# Side-chain replacements in a nanobody against an anti-sigma factor antagonist

The target is an anti-sigma factor antagonist from Streptomycetaceae.

Target sequence: MSPYLRTRTIDGCVVAELSGEIDIVAAMEITPPLDALTRAPGPGLVVDLEPVDFIDCSGLSVLCRVRSRVRGNGGQVQFVCSRPPTLKVLRATGLLNAFRPVPSVYEALARIGRP

Starting nanobody, numbered sequentially along the chain: QVQLVESGGGLVQAGGSLRLSCAASGLTFSDYIMAWFRRAPGKEREFVAAILDILDRTYYADSVKGRFTISRDHAKNTVSLQMNSLRPEDTAVYYCAAFPVDVLGGKVFLLTEHYWGQGTRVTVSA

Computed backbone of the complex, before any changes:
Amino acid sequence: MSPYLRTRTIDGCVVAELSGEIDIVAAMEITPPLDALTRAPGPGLVVDLEPVDFIDCSGLSVLCRVRSRVRGNGGQVQFVCSRPPTLKVLRATGLLNAFRPVPSVYEALARIGRP
Amino acid sequence: QVQLVESGGGLVQAGGSLRLSCAASGLTFSDYIMAWFRRAPGKEREFVAAILDILDRTYYADSVKGRFTISRDHAKNTVSLQMNSLRPEDTAVYYCAAFPVDVLGGKVFLLTEHYWGQGTRVTVSA
């Protein structure tokens, strides 16, 4: 079991919670389970970045892959992030507008429930 | 076209050794992280070991450190996993994976596309 990823189900949606330092090794470890979650259309996916302490380009590539796969299947994905260092990385890499993160899992679930 | 073909799986007694091999075609190691993952019955795939050729670095899951060694042979374009001191818990299908990398600002990072082999089964009997 990867220490960087935990999944759970809330209101029929999968919440994928990332934790710790998401660098090249973490990115490799979490790719197979995230691919499994995004292989086919599902009810909705929340990617919770709140427990992330650090994320680099490798971690961002995994997030982009998740988003692309979900959108390619016609599904919905929402990102959770309120921590300034992580938001700064998203802004600096031009991903803030694409990810449009919300500050809580509750808000993310509400956005998936409202088409 | 990147293709990865694993070989060397089989049945081995606990405490024994086995060497897995991954024949890679359609790629140059310097552009990839080559890795081994495994999937035990009823579980998700988990990371085992990786080699980042461009930086000459290796990475191992805690559960295999000191027992497993990843290596590559540039002449044969193969990646190997030497597995020593095998335990029943090492029983799994082992997959070779290739993760393309790029360099930006002097740092190495993963690209979004990656490739997998079909897997080779390893069974470790008590």
């Amino acid at each position: 079991m990867s220490p960087y990823l935990r999944t759970r189900t809330i209101d029929g949606c999968v919440v994928a919670e990332l934790s710790g330092e998401i660098d090249i090794v973490a990115a490799m470890e979490i790719t197979p389970p995230l691919d499994a979650l995004t292989r086919a259309p599902g009810p909705g996916l929340v990617v919770d970045l709140e427990p992330v302490d650090f994320i680099d380009c490798s971690g961002l590539s995994v997030l982009c892959r998740v988003r692309s796969r979900v959108r390619g299947n016609g599904g919905q994905v929402q990102f959770v992030c309120s921590r300034p260092p992580t938001l700064k990385v998203l802004r600096a890499t031009g991903l803030l507008n694409a990810f449009r993160p919300v500050p809580s899992v509750y808000e993310a679930l509400a956005r998936i429930g409202r088409p | 076209q990147v293709q990865l073909v694993e070989s060397g799986g089989g049945l081995v007694q606990a405490g024994g050794s086995l060497r897995l091999s991954c024949a890679a075609s359609g790629l140059t190691f310097s552009d990839y992280i080559m890795a081994w993952f495994r999937r035990a019955p009823g579980k998700e795939r988990e990371f085992v070991a990786a080699i980042l050729d461009i930086l000459d670095r290796t990475y191992y899951a805690d559960s295999v450190k000191g027992r497993f060694t990843i290596s590559r042979d540039h002449a044969k374009n193969t990646v190997s996993l030497q597995m020593n001191s095998l335990r029943p818990e090492d029983t799994a299908v082992y997959y070779c994976a290739a993760f393309p990398v790029d360099v930006l600002g002097g740092k190495v990072f993963l690209l979004t596309e990656h490739y997998w082999g079909q897997g080779t089964r390893v069974t470790v009997s008590a």

All structures and binding changes here are computed predictions, not measurements.

## Round 1: Ile33 to Val, Thr112 to Asp

Changing the binder's Ile33 to Val and Thr112 to Asp leaves predicted binding essentially unchanged. In CDR1, valine still reaches target Ile24 and Met28. In CDR3, aspartate gains a salt bridge with target Arg65 but loses contact with Ser61, changes that may offset each other. The starting design remains the incumbent, the design on which each round builds.

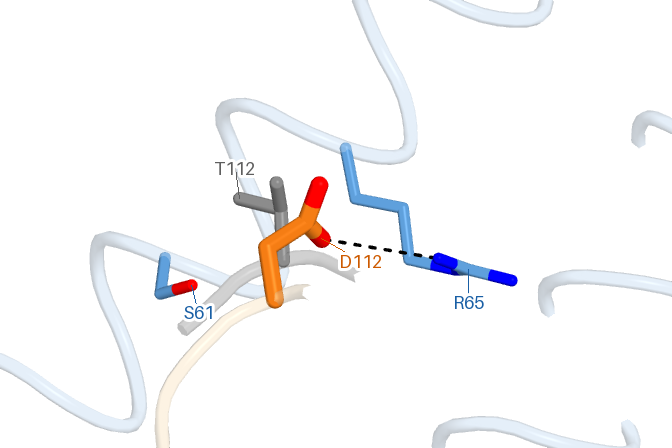
Thr112 to Asp beside target Ser61 and Arg65, with the old side chain gray, the new one orange and target residues blue. In every panel, a dashed line is a polar contact in that particular model; the discussion ignores those that don't recur across predictions.

## Round 2: Phe99 to Tyr

With Phe99 to Tyr, the modelled interaction gets weaker. This CDR3 phenylalanine rests against target Met28 and Thr31. An added hydroxyl may be hard to accommodate there, but the variant has no reliable pose to confirm it.

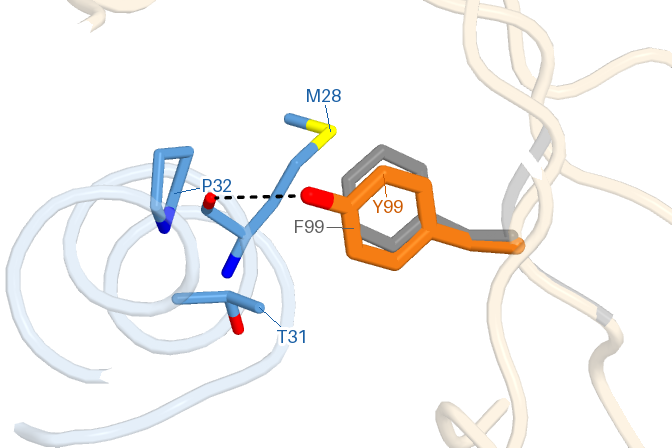
Phe99 to Tyr near target Met28, Thr31 and Pro32.

## Round 3: Leu55 to Gly, Phe99 to Asn

Pairing Leu55 to Gly with Phe99 to Asn reduces predicted binding. Leu55, in CDR2, has no consistent target contact, so losing the ring against target Met28 and Thr31 is the likelier cause. The replacements are not separated, however, and the variant's placement is uncertain.

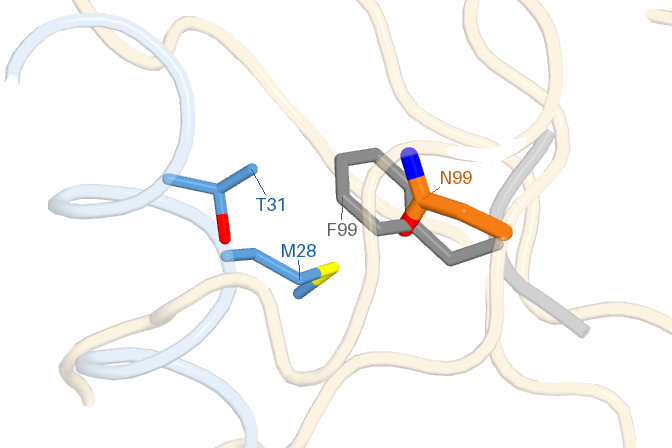
Phe99 to Asn, overlaid on the incumbent's pose, with target Met28 and Thr31.

## Round 4: Ala50 to Phe, Leu110 to Asp, Leu111 to His

Together, Ala50 to Phe, Leu110 to Asp and Leu111 to His are predicted to destabilize the complex. Ala50 in CDR2 touches target Met28. In CDR3, Leu110 lies against target Ile24, Ala27, Met28 and Ser58, while Leu111 grazes target Ser61. Crowding or a charge on this largely nonpolar patch could be responsible, though no dependable pose emerges.

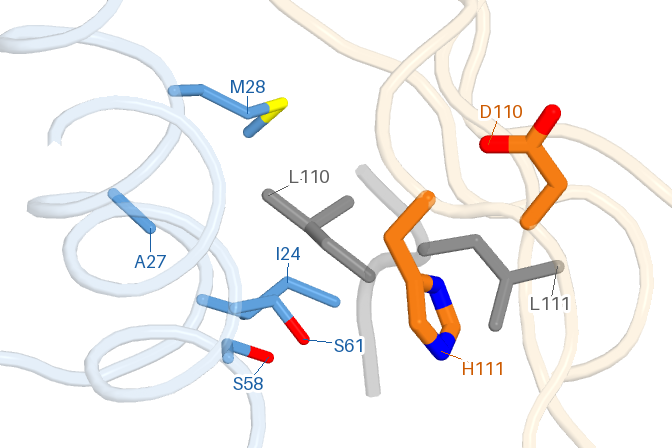
Leu110 to Asp and Leu111 to His, overlaid on the incumbent's pose, with target Ile24, Ala27, Met28, Ser58 and Ser61.

## Round 5: Phe109 to Ser

Phe109 to Ser is expected to give a weaker binder. The CDR3 ring covers target Cys57, whose sulfur suits an aromatic neighbor. Small, polar serine probably cannot supply that packing, although its own contacts are unresolved.

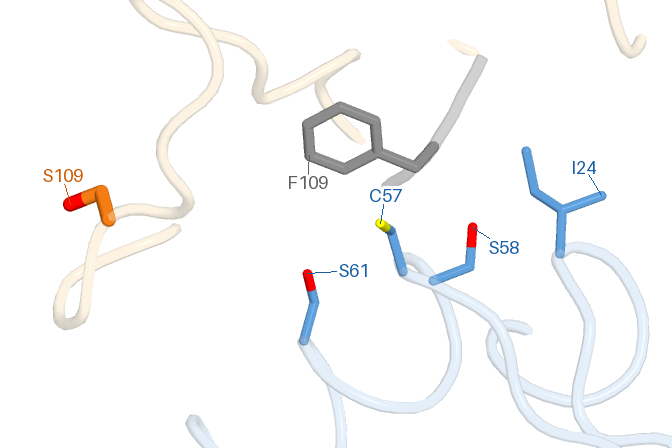
Phe109 to Ser, overlaid on the incumbent's pose, with target Cys57 and nearby residues.

## Round 6: Phe99 to Asn, Asp102 to Phe

When Phe99 to Asn comes with Asp102 to Phe, computed binding goes down. Asp102 has no regular partner on the target, and a ring at this CDR3 position apparently cannot make up for the one removed from target Met28 and Thr31. The variant cannot be placed reliably.

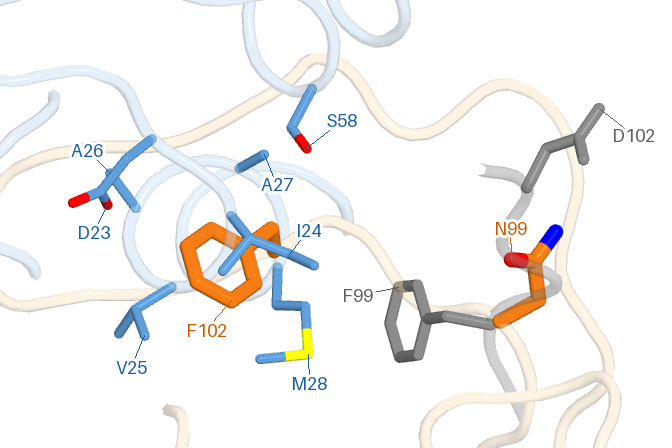
Phe99 to Asn and Asp102 to Phe, overlaid on the incumbent's pose, with target Asp23 through Met28 and Ser58.

## Round 7: Val101 to Tyr

Val101 to Tyr weakens the modelled interaction. This CDR3 valine only brushes target Ile24. Tyrosine may be too bulky for the loop, but without a trustworthy pose the cause stays open.

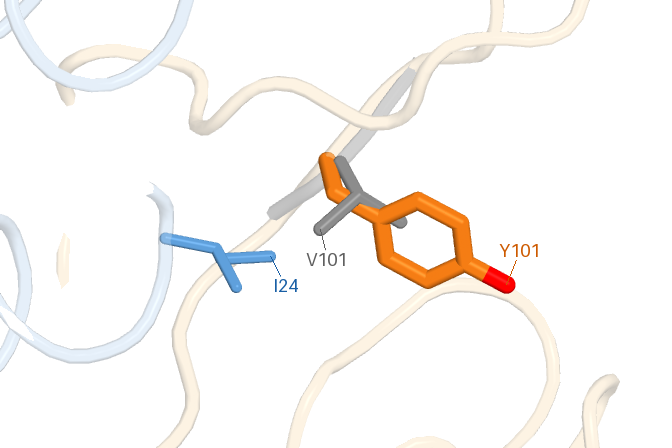
Val101 to Tyr beside target Ile24.

## Round 8: His114 to Tyr

With His114 to Tyr, computed binding goes up sharply. The CDR3 histidine sits against target Thr31 and Arg65; tyrosine instead lies across Thr31, Pro32 and Asp35 and hydrogen bonds to that aspartate. Its longer reach plausibly lets one side chain supply both ring packing and a donor for the carboxylate.

Elsewhere, binder Phe47, Phe99 and Val108 gain contacts with target Met28, Pro32 and Ile24, respectively, while binder Arg45 and Leu110 lose some. This variant becomes the incumbent.

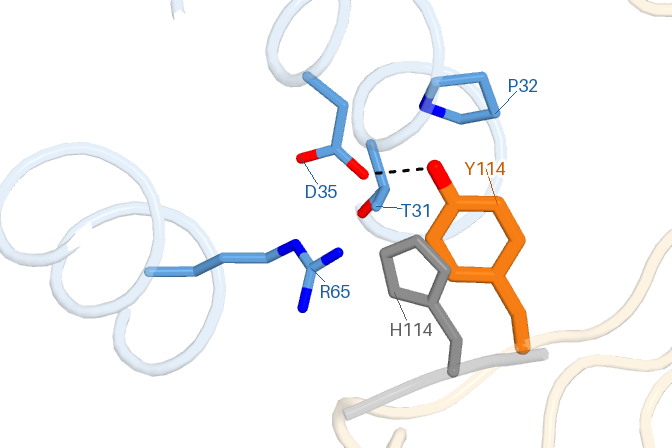
His114 to Tyr among target Thr31, Pro32, Asp35 and Arg65.

## Round 9: Leu110 to Trp

Leu110 to Trp greatly reduces predicted binding. Leucine fits against target Ile24, Ala27 and Met28, with a backbone hydrogen bond to Ser58, whereas tryptophan touches only Ser61. Binder Thr112 also loses its backbone bond to target Arg65. The indole seems too large for the site, so hydrophobicity alone is probably insufficient.

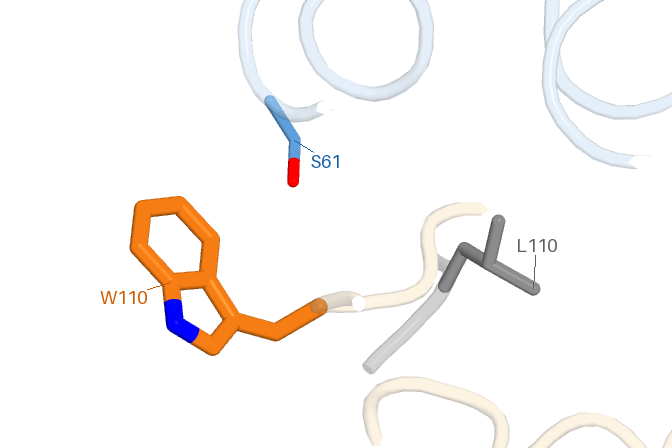
Leu110 to Trp near target Ser61, with the incumbent overlaid on the new pose.

## Round 10: Lys107 to Gln, Thr112 to Asp

Combining Lys107 to Gln with Thr112 to Asp improves predicted binding. Neither residue at 107 holds a steady target contact, and position 112 keeps its backbone hydrogen bond to target Arg65, so the contacts do not explain the gain. A less positive CDR3 might suit that arginine. Both replacements are carried forward.

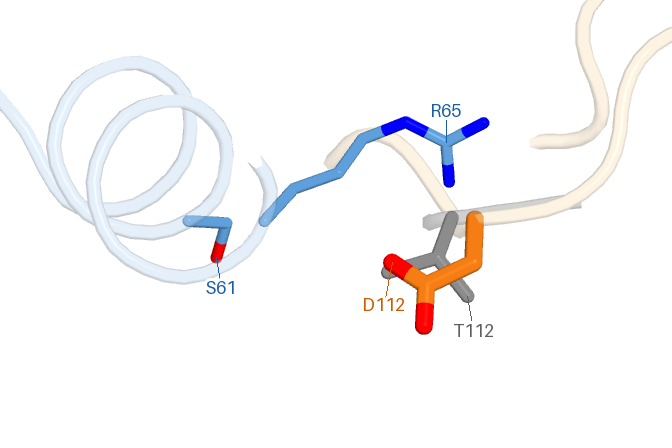
Thr112 to Asp with target Ser61 and Arg65.

## Round 11: Ile54 to Ala

Ile54 to Ala is predicted to stabilize the complex. Neither side chain at this CDR2 position consistently meets the target, suggesting an indirect effect. Binder Phe37, Phe47 and Tyr59 gain packing on target Glu29, Val25 and Ile24, respectively, while some contacts with target Pro32 and Met1 disappear. Ala54 joins the incumbent.

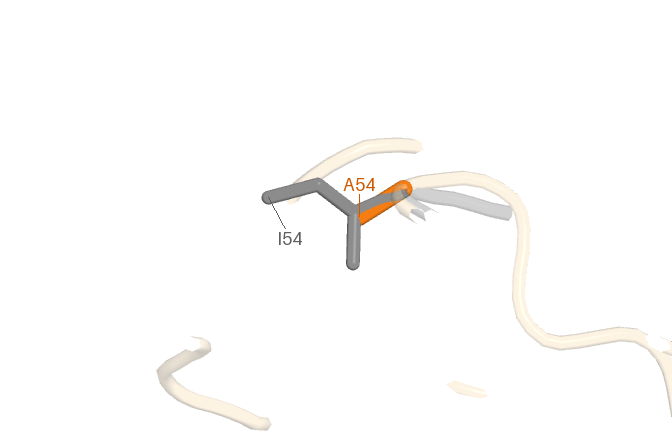
Ile54 to Ala, with the earlier binder overlaid on the new pose and no target residue close enough to draw.

## Round 12: Pro100 to Arg, Asp112 to Asn, Glu113 to Asp

With Pro100 to Arg, Asp112 to Asn and Glu113 to Asp, the modelled interaction gets stronger. In the incumbent, Asp112 forms a salt bridge with target Arg65; asparagine substitutes a side-chain hydrogen bond and keeps the backbone one. Positions 100 and 113 make no lasting target contact but might alter CDR3's shape. No single replacement can take the credit, and all three are kept.

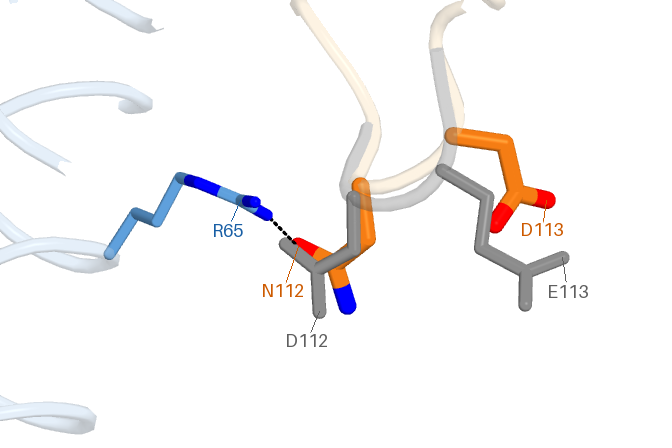
Asp112 to Asn and Glu113 to Asp near target Arg65.

## Round 13: Ala35 to Leu

Ala35 to Leu is expected to make a much weaker binder. Both residues at this CDR1 position touch target Met28, so the contacts offer little explanation. Leucine may overfill a space suited to a methyl group.

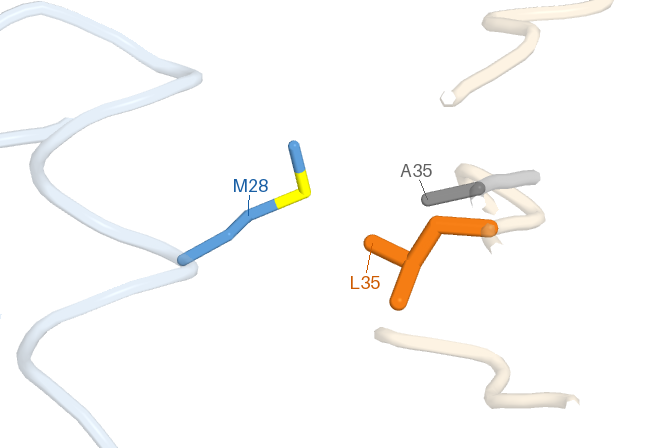
Ala35 to Leu beside target Met28.

## Round 14: Ile33 to Phe, Phe99 to Leu, Tyr114 to Asp

After Ile33 to Phe, Phe99 to Leu and Tyr114 to Asp, computed binding goes down steeply. Positions 33 and 99 keep their packing partners. Asp114 gains a salt bridge with target Arg65, but gives up tyrosine's packing and hydrogen bond and brings negative charge close to target Asp35. That exchange is a likely contributor, though it is not tested alone.

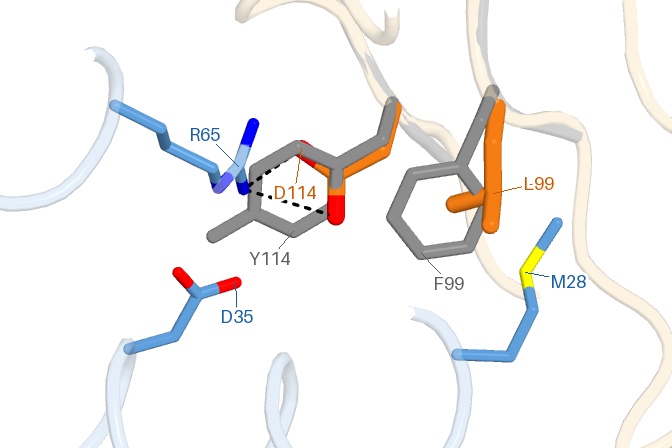
Tyr114 to Asp and Phe99 to Leu near target Met28, Asp35 and Arg65, with the incumbent overlaid on the new pose.

## Round 15: Tyr114 to Gln

Tyr114 to Gln makes the modelled interaction far weaker. Glutamine still hydrogen bonds to target Asp35 but no longer packs against Thr31, Pro32 and Asp35. This suggests that much of tyrosine's value lies in its ring.

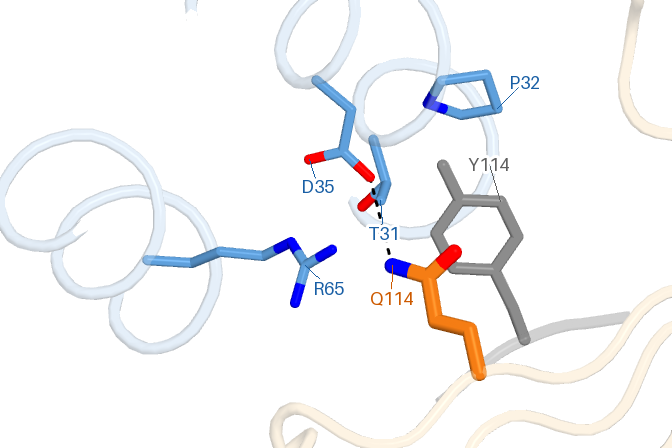
Tyr114 to Gln among target Thr31, Pro32, Asp35 and Arg65.

## Round 16: Phe99 to Met, Phe109 to Arg

Phe99 to Met with Phe109 to Arg is predicted to destabilize the complex severely. The rings that meet target Met28 and Cys57 give way to flexible chains, one of them charged. Lost packing is plausible, but the pose is too uncertain to assign a cause.

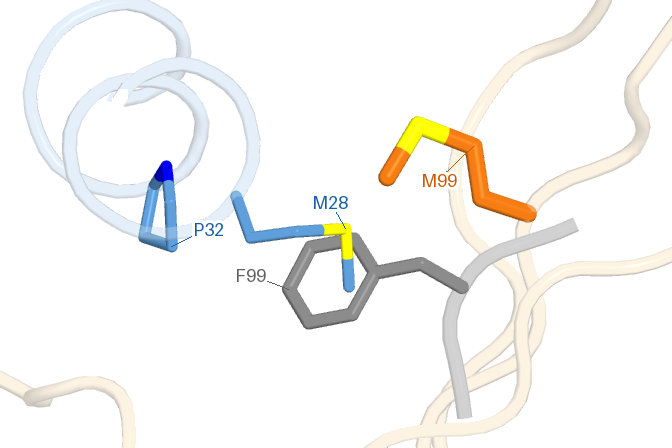
Phe99 to Met near target Met28 and Pro32.

## Round 17: Asn112 to His, Tyr114 to Gln

With Asn112 to His and Tyr114 to Gln, predicted binding is greatly reduced. Histidine keeps the backbone bond to target Arg65 but trades the side-chain hydrogen bond for packing. Gln114 again holds only its bond to target Asp35, and since it causes a large drop alone, histidine's effect is unclear.

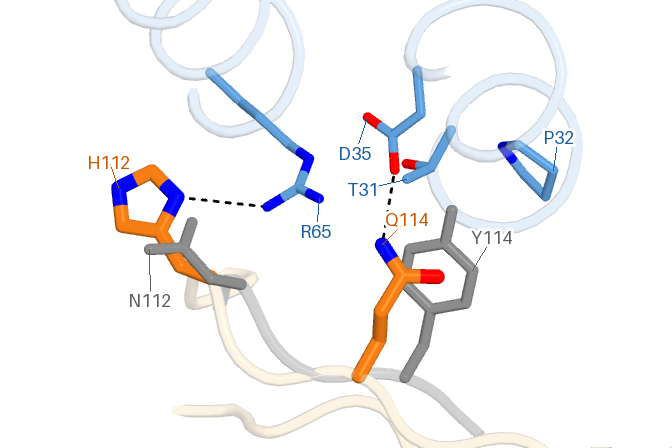
Asn112 to His and Tyr114 to Gln with target Thr31, Pro32, Asp35 and Arg65.

## Round 18: Phe99 to Asp

Phe99 to Asp sends computed binding far down. Phenylalanine leans on target Met28, whereas aspartate finds no stable partner. The pose shifts, and binder Ala35 and Leu110 lose contact with target Met28 and Ala27, respectively. A carboxylate is probably costly to bury beside this nonpolar surface.

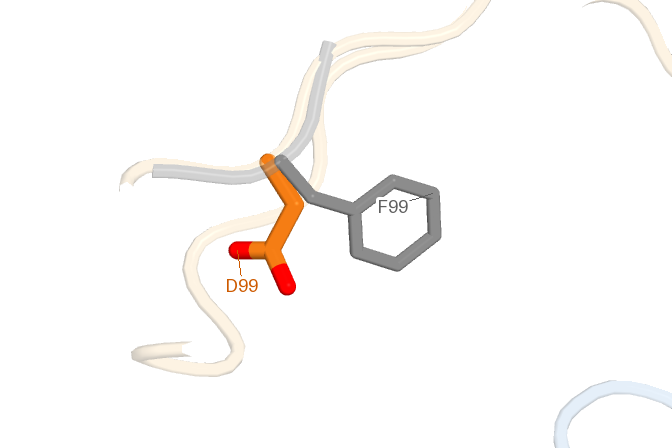
Phe99 to Asp, with the incumbent overlaid on the new pose and no target residue close enough to draw.

## The resulting design

The best design overall comes from round 12 and is expected to be a much stronger binder than the start. It carries Ile54 to Ala, Pro100 to Arg, Lys107 to Gln, Thr112 to Asn, Glu113 to Asp and His114 to Tyr.

Final sequence: QVQLVESGGGLVQAGGSLRLSCAASGLTFSDYIMAWFRRAPGKEREFVAAILDALDRTYYADSVKGRFTISRDHAKNTVSLQMNSLRPEDTAVYYCAAFRVDVLGGQVFLLNDYYWGQGTRVTVSA

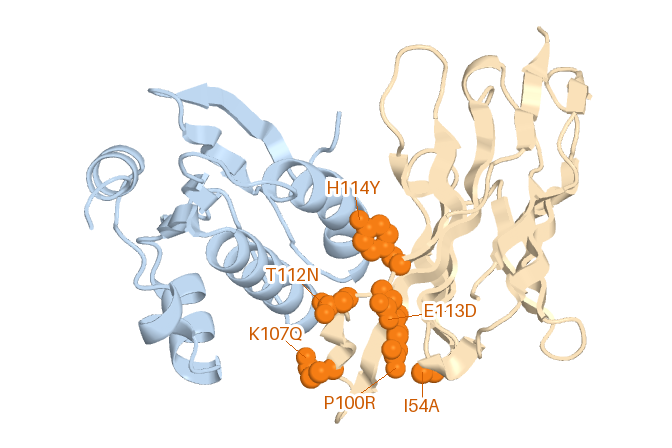
The whole final complex, with the target pale blue, the binder pale orange and side chains that differ from the start as orange spheres.

## What this target wants

The predictions favor closely fitted nonpolar packing around target Ile24, Val25, Ala27 and Met28, supplied by binder Ile33, Ala35, Phe37, Phe47, Tyr59, Phe99, Val108 and Leu110. Among the residues tried, they prefer small alanine at 35, phenylalanine at 99 and leucine at 110.

Around that patch, they favor Tyr114, with its ring on target Thr31 and Pro32 and its hydrogen bond to Asp35, and Phe109 against target Cys57. Binder position 112 accepts small polar residues that preserve the backbone bond to target Arg65, and alanine is preferred to isoleucine at 54 despite lacking direct contact.

The predictions argue against extra bulk at binder positions 35, 101 and 110, polar or charged groups at 99, and removing the ring at 109 or 114.